# Designing a nanobody against a Regulator of ribonuclease activity B domain-containing protein

The target was a Regulator of ribonuclease activity B domain-containing protein from Planctomycetota.

Target sequence: MQFPSDENGDVLRSMFESGMDLTAAYDIDFEHIFPDLQSAERMCERTAPLGHHPELRELNEPDYTRQGFYYEVRVCVRIVPTHADITRLEQELGHLAESCGGQADGWGVLQD

Starting nanobody, numbered sequentially along the chain: EVQLVESGGGLVQAGGSLRLSCVASGITIGNFYMAWYRQPPGNERDWVATISRSITSYADSVKGRFTVSRDNAKNTLYLQMNSLEPEDTATYYCWDRSTSIWGQGTLVTVSS

A model of the two together, with the target as the first chain:
Amino acid sequence: MQFPSDENGDVLRSMFESGMDLTAAYDIDFEHIFPDLQSAERMCERTAPLGHHPELRELNEPDYTRQGFYYEVRVCVRIVPTHADITRLEQELGHLAESCGGQADGWGVLQD
Amino acid sequence: EVQLVESGGGLVQAGGSLRLSCVASGITIGNFYMAWYRQPPGNERDWVATISRSITSYADSVKGRFTVSRDNAKNTLYLQMNSLEPEDTATYYCWDRSTSIWGQGTLVTVSS
Repeated sequence: MQFPSDENGDVLRSMFESGMDLTAAYDIDFEHIFPDLQSAERMCERTAPLGHHPELRELNEPDYTRQGFYYEVRVCVRIVPTHADITRLEQELGHLAESCGGQADGWGVLQD
Repeated sequence: EVQLVESGGGLVQAGGSLRLSCVASGITIGNFYMAWYRQPPGNERDWVATISRSITSYADSVKGRFTVSRDNAKNTLYLQMNSLEPEDTATYYCWDRSTSIWGQGTLVTVSS
């Protein structure tokens, strides 16, 4: 199986080489960081109707708080992790986070 | 099971260099928030460096000497440590924020 030569392609290749079946669906976590509670709550309000599971939590790590980020919204989506769908969803949720005053901060998945 | 395994520690003379590795299994680290911490003998665990999709940051005491990076294809986090000083002597741990899992640590001893 071949993967594009970008960050998402590298992550997917690592998943494949560790033995994951990339034709199966997984719960993929997309993370987003926000400067205040209201911004994070807006993200949750806008993602829940899309059928996603947003989870809000407080950030206490000094490197986040030094840069003005105090809240995280993790959006869990169950999908087959193709490069195209992961990249599209990351961009869509990232743009949504930006419209709420935050930004994307990565994605990943627990292996079964 | 999720595991983080650090390696690359050892004894080095002041001014020397070491590269630490943290290999993850049971989780694809992707571009999630990960960090290096260190615990000097008889002291608390201190933050050293962070990498995520959005940020790369360093404690003031290591800026310009240490570089955090990752290789997503190898599911591995790195810490390149240059211009080592006796004050860098510590057990170094990698940490994954999404699971709150710590590695077992790798000892770095810097002799004068």

Every structure and binding effect here is a plausible estimate from computation, not a measurement.

## CDR1 and CDR3

The first variant changed N to R at position 31 and F to L at position 32, and was predicted to leave binding about the same. The starting nanobody had no reliable placement on the target. Here, in CDR1, R31 formed salt bridges with target E7 and E90, and L32 lay against target W107 and G108. These plausible contacts brought no overall gain, so the starting design remained the current lead.

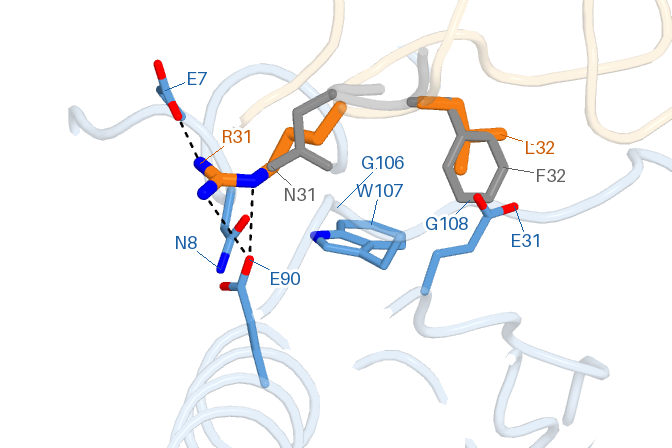
N to R at position 31 and F to L at position 32 near target E7, E90 and W107, with old side chains gray, new ones orange and target residues blue. Dashes in these pictures mark polar contacts in a single prediction; the description keeps to bonds found in a majority of the models.

Changing I to L at position 27 and R to G at position 97 was computed to be unfavorable. Neither this variant, altered in CDR1 and CDR3, nor the current lead settled into a clear position, so contacts could not explain the result.

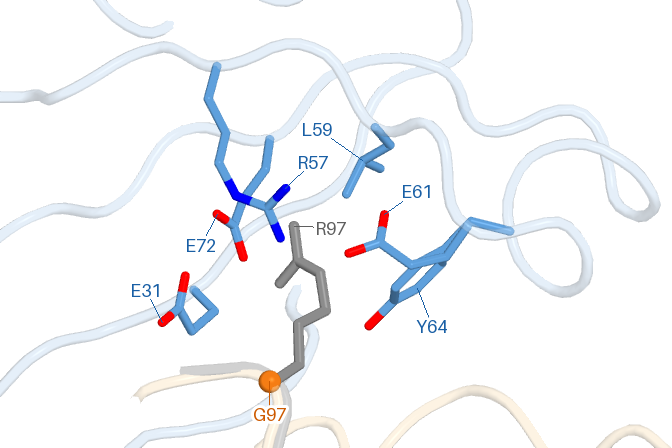
R to G at position 97, with target E61, Y64 and E72.

Two CDR3 changes, R to M at position 97 and S to R at position 98, were predicted to impair binding. The placement again stayed uncertain. Both this variant and the previous one removed the binder's R97, but neither tested that loss alone.

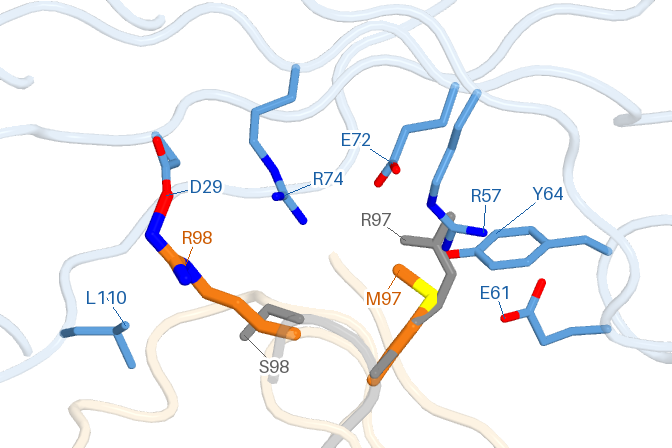
R to M at position 97 and S to R at position 98, with target D29, E72 and R74.

## The target's W107 strand and Y64 helix

N to L at position 31, together with I to F at position 55, was predicted to improve binding, and this variant became the current lead. It had a defined placement. Binder L31 rested against target E7 and made a backbone-to-backbone hydrogen bond with target W107, while F55 in CDR2 packed against target D63, Y64 and Q67. Nonpolar contacts on separate patches may have helped orient the nanobody, though their contributions could not be separated.

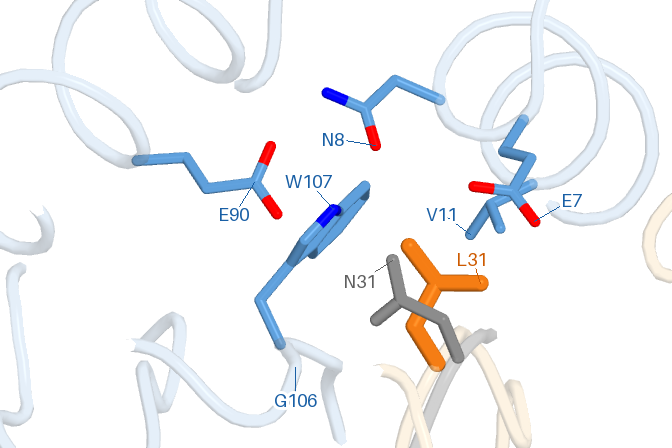
N to L at position 31, with target E7, V11 and W107.

Changing F to K at position 32 and F to L at position 55 was computed to be roughly neutral, and the current lead stayed. Binder F32 had touched target D29, E31, G106, W107 and G108; lysine kept only W107 and G108. Binder L55 retained only target Y64, and the salt bridge from binder R97 to target E31 disappeared. The thinner contacts did not explain the unchanged outcome, which suggested that neither ring was indispensable here.

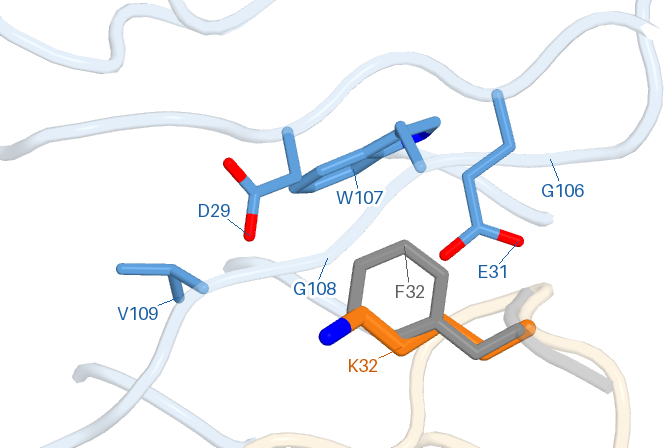
F to K at position 32, with target D29, E31, W107 and G108.

Binding was predicted to be greatly impaired by Y to I at position 33 with F to Q at position 55. Binder Y33, in CDR1, had packed against target E61, D63 and Y64 and hydrogen-bonded to D63, while F55 had covered the same helix. With both replaced, the nanobody could no longer be reliably placed. Losing a hydroxyl at one position and a nonpolar side chain at the other may have left too little grip on that helix.

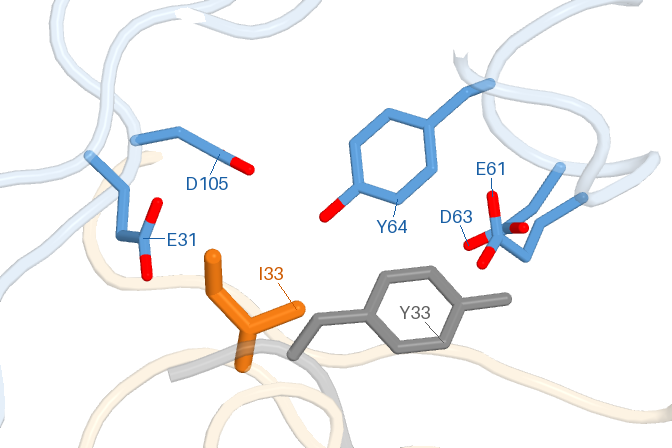
Y to I at position 33, with target E61, D63 and Y64.

I to L at position 27 and Y to S at position 33 were predicted to improve binding greatly, and both entered the current lead. Binder S33 gave up tyrosine's contacts with target E61 and D63 but hydrogen-bonded to target Y64. Binder L27 only grazed target V109, L110 and Q111, where isoleucine had packed against L110. Nearby, binder I29 gained packing on target M15 and a backbone hydrogen bond with V109, while binder G26 and T28 lost contacts. A small polar residue at 33 may have let the loop seat differently, although position 27 could also have contributed.

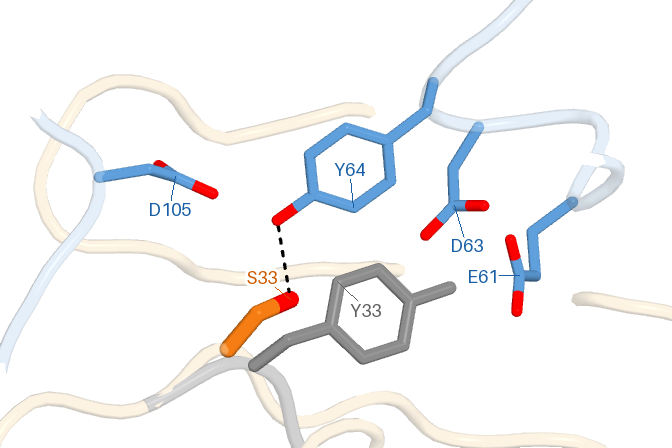
Y to S at position 33, with target D63, Y64 and D105.

## Around the target's D105 and C-terminal strand

In CDR2, S to Q at position 52 and S to D at position 57 were computed to be highly unfavorable. Binder Q52 kept serine's hydrogen bond to target D105 and added one to Y64. Binder D57 kept the bond to target Q67 and added a salt bridge with R66. However, binder R53, S54 and N72 lost hydrogen bonds to target N8, D105 and E7, respectively. The larger side chains may have displaced their neighbors, costing more than their new contacts returned.

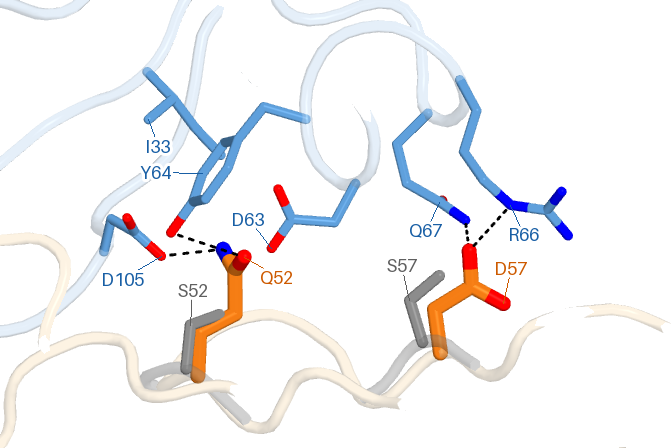
S to Q at position 52 and S to D at position 57, with target Y64, R66, Q67 and D105.

Next came L to R at position 27 and S to T at position 52, a pair predicted to impair binding. Binder R27 reached further than leucine, contacting target Q111 and forming a salt bridge with D112. Binder T52 still bonded to target D105, but the backbones of binder S54 and Y58 lost hydrogen bonds to target D105 and R66. An exposed salt bridge at a chain end often contributes little, and may not have offset the disturbance in CDR2.

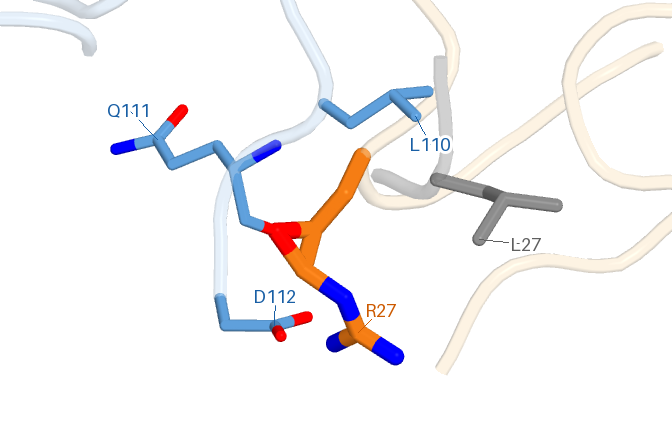
L to R at position 27, with target L110, Q111 and D112.

The combination of F to I at position 55 and R to L at position 97 was computed to be unfavorable. Binder I55 touched target Y64 and Q67, as phenylalanine had. Binder L97 preserved packing on target E61 and Y64 but lacked arginine's salt bridge with E72. That charge pair was a likely part of the cost, even though leucine removed a close approach to the like-charged target R57.

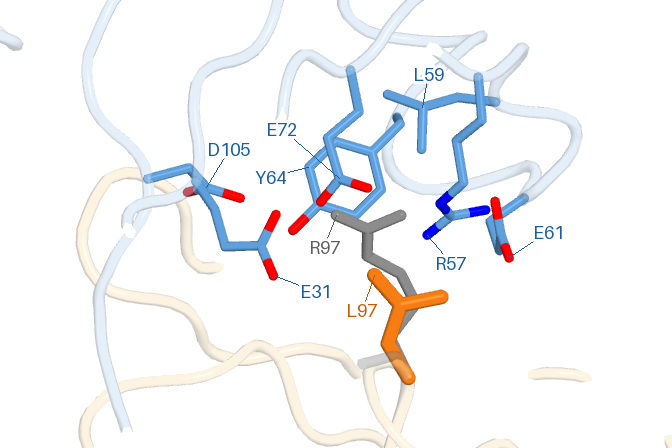
R to L at position 97, with target R57, E61, Y64 and E72.

Predicted binding hardly moved with I to V at position 29 and T to F at position 99, and neither change was kept. The shorter binder V29 lost isoleucine's packing on target M15 and its backbone bond with V109. Binder F99 lay against target L110, as threonine had, and binder S98 gained a hydrogen bond to target E31. Losses in CDR1 and gains in CDR3 may have balanced.

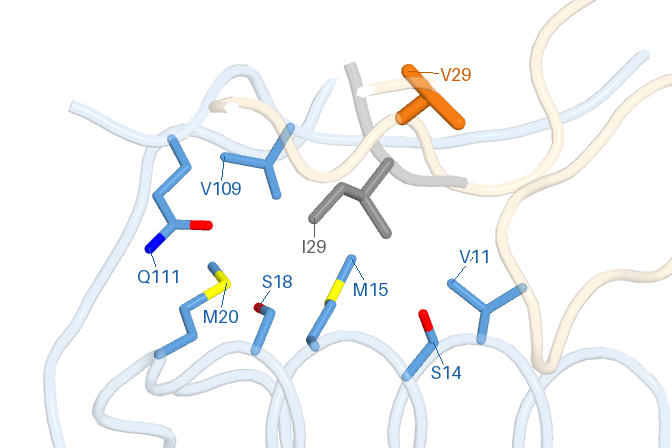
I to V at position 29, with target S14, M15 and V109.

Shortening two CDR1 residues, L to V at position 27 and L to V at position 31, was predicted to impair binding. Binder V27 only brushed target Q111. Binder V31 kept the backbone bond and packing with target W107 but touched E7 instead of V11. Leucine's reach probably suited the nonpolar patch formed by target V11 and W107 better.

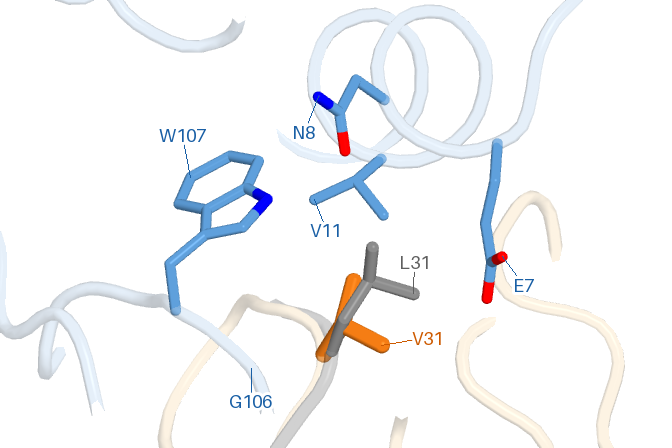
L to V at position 31, with target E7, V11 and W107.

S to T at position 52 and F to I at position 55, now together, were computed to be strongly unfavorable. Binder T52 retained the bond to target D105, but I55 lost target Y64 and scarcely reached Q67. Binder S54 again lost its backbone bond to D105, as in every variant that enlarged position 52. This pattern suggested little spare room there, although position 52 was never changed alone.

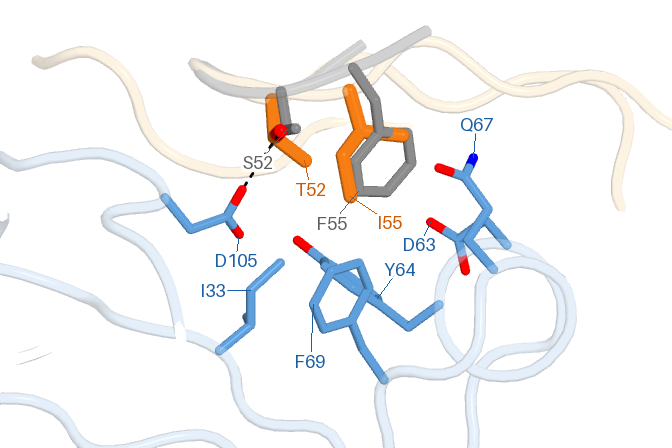
F to I at position 55 and S to T at position 52, with target Y64, Q67 and D105.

## The target's charged patches

A large improvement in binding was predicted for S to N at position 54 with S to R at position 98, and this variant became the current lead. Binder N54 traded serine's hydrogen bonds with target Q103 and D105 for one to the backbone of A104. Binder S98 had bonded through its backbone to target R74; arginine formed a salt bridge with target D29 and packed against R74 and L110, despite R74's like charge. Binder L27, I29 and F32 also gained contacts. The new charge pair plausibly helped, but the same arginine had appeared earlier in an unfavorable variant, so any benefit probably depended on its surroundings.

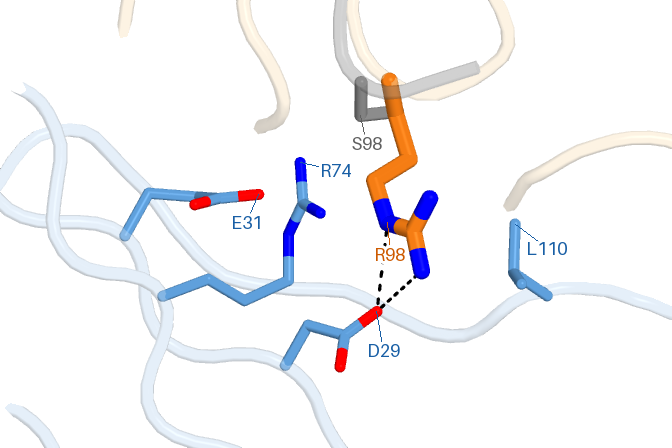
S to R at position 98, with target D29, R74 and L110.

Changing R to Y at position 53 and W to M at position 95 was predicted to impair binding severely. Binder R53 had formed salt bridges with target E7 and E90 and a hydrogen bond to N8. Tyrosine still packed on target D105 and G106, but its only polar link was a hydrogen bond to E90. Binder M95 made no lasting contact, whereas tryptophan had rested on target E61. A neutral ring was probably a poor substitute between the acidic residues, though the lost tryptophan could also have mattered.

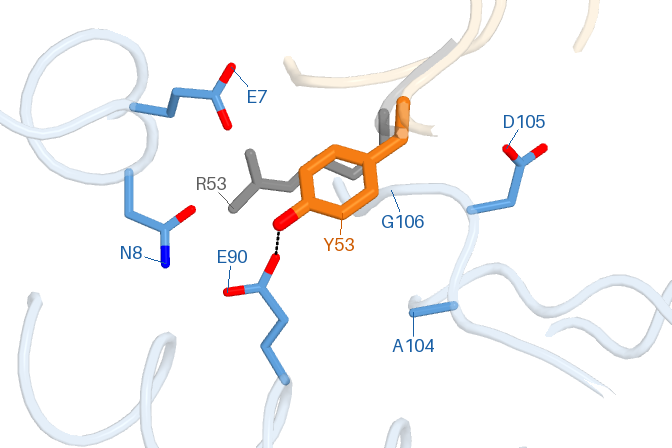
R to Y at position 53, with target E7, N8 and E90.

L to W at position 31 and R to K at position 97 were computed to be unfavorable. Binder W31 kept the backbone bond with target W107 but lost leucine's packing on V11 and W107. Binder K97 kept the salt bridge with target E72 and exchanged E61 for E31 and D105. Elsewhere, binder S52 lost its bond to the backbone of target D105. Since the positive charge survived, poor fit of the bulky tryptophan was a plausible cause, though lysine could not be excluded.

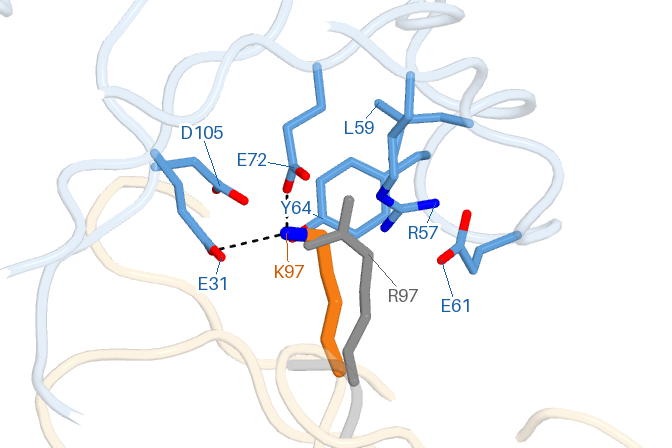
R to K at position 97, with target E31, E61, E72 and D105.

## What the target wants from a binder

The best design overall was the variant that introduced N54 and R98 while carrying forward L27, L31, S33 and F55. It was predicted to bind far better than the starting nanobody, with a confidently modelled interface.

Final sequence: EVQLVESGGGLVQAGGSLRLSCVASGLTIGLFSMAWYRQPPGNERDWVATISRNFTSYADSVKGRFTVSRDNAKNTLYLQMNSLEPEDTATYYCWDRRTSIWGQGTLVTVSS

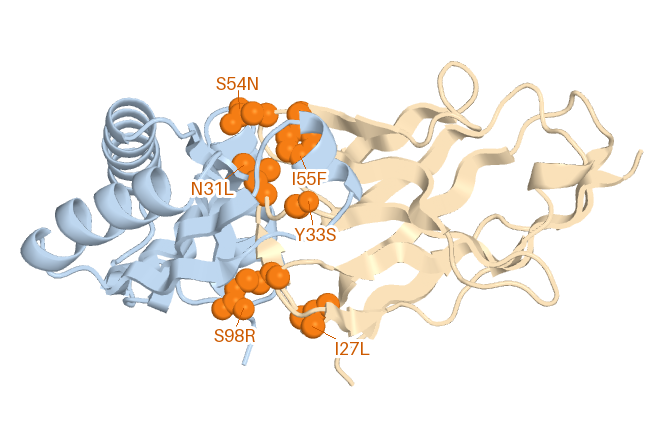
The whole final complex, with the target pale blue, the binder pale orange and side chains that differ from the start as orange spheres.

The predictions favored a CDR1 running along the target's W107 to Q111 strand, held by backbone hydrogen bonds from binder positions 27, 29 and 31. Leucine at 31 suited the target's V11 and W107 patch, while binder I29 and F32 added packing, although variants replacing either were tolerated. Around target Y64 and D105, the favored binder residues were small, hydrogen-bonding serines at 33 and 52, with asparagine at 54 and phenylalanine at 55 alongside.

The predictions also favored positive side chains facing the target's acidic patches: binder R53 toward E7 and E90, R97 toward E61 and E72, and R98 toward D29. They argued against enlarging binder position 52, putting valine or tryptophan at 31, putting isoleucine or glutamine in place of F55, or removing the charge at 53 or 97. Because changes always came in pairs, these preferences remained inferences, and a new salt bridge did not by itself guarantee better predicted binding.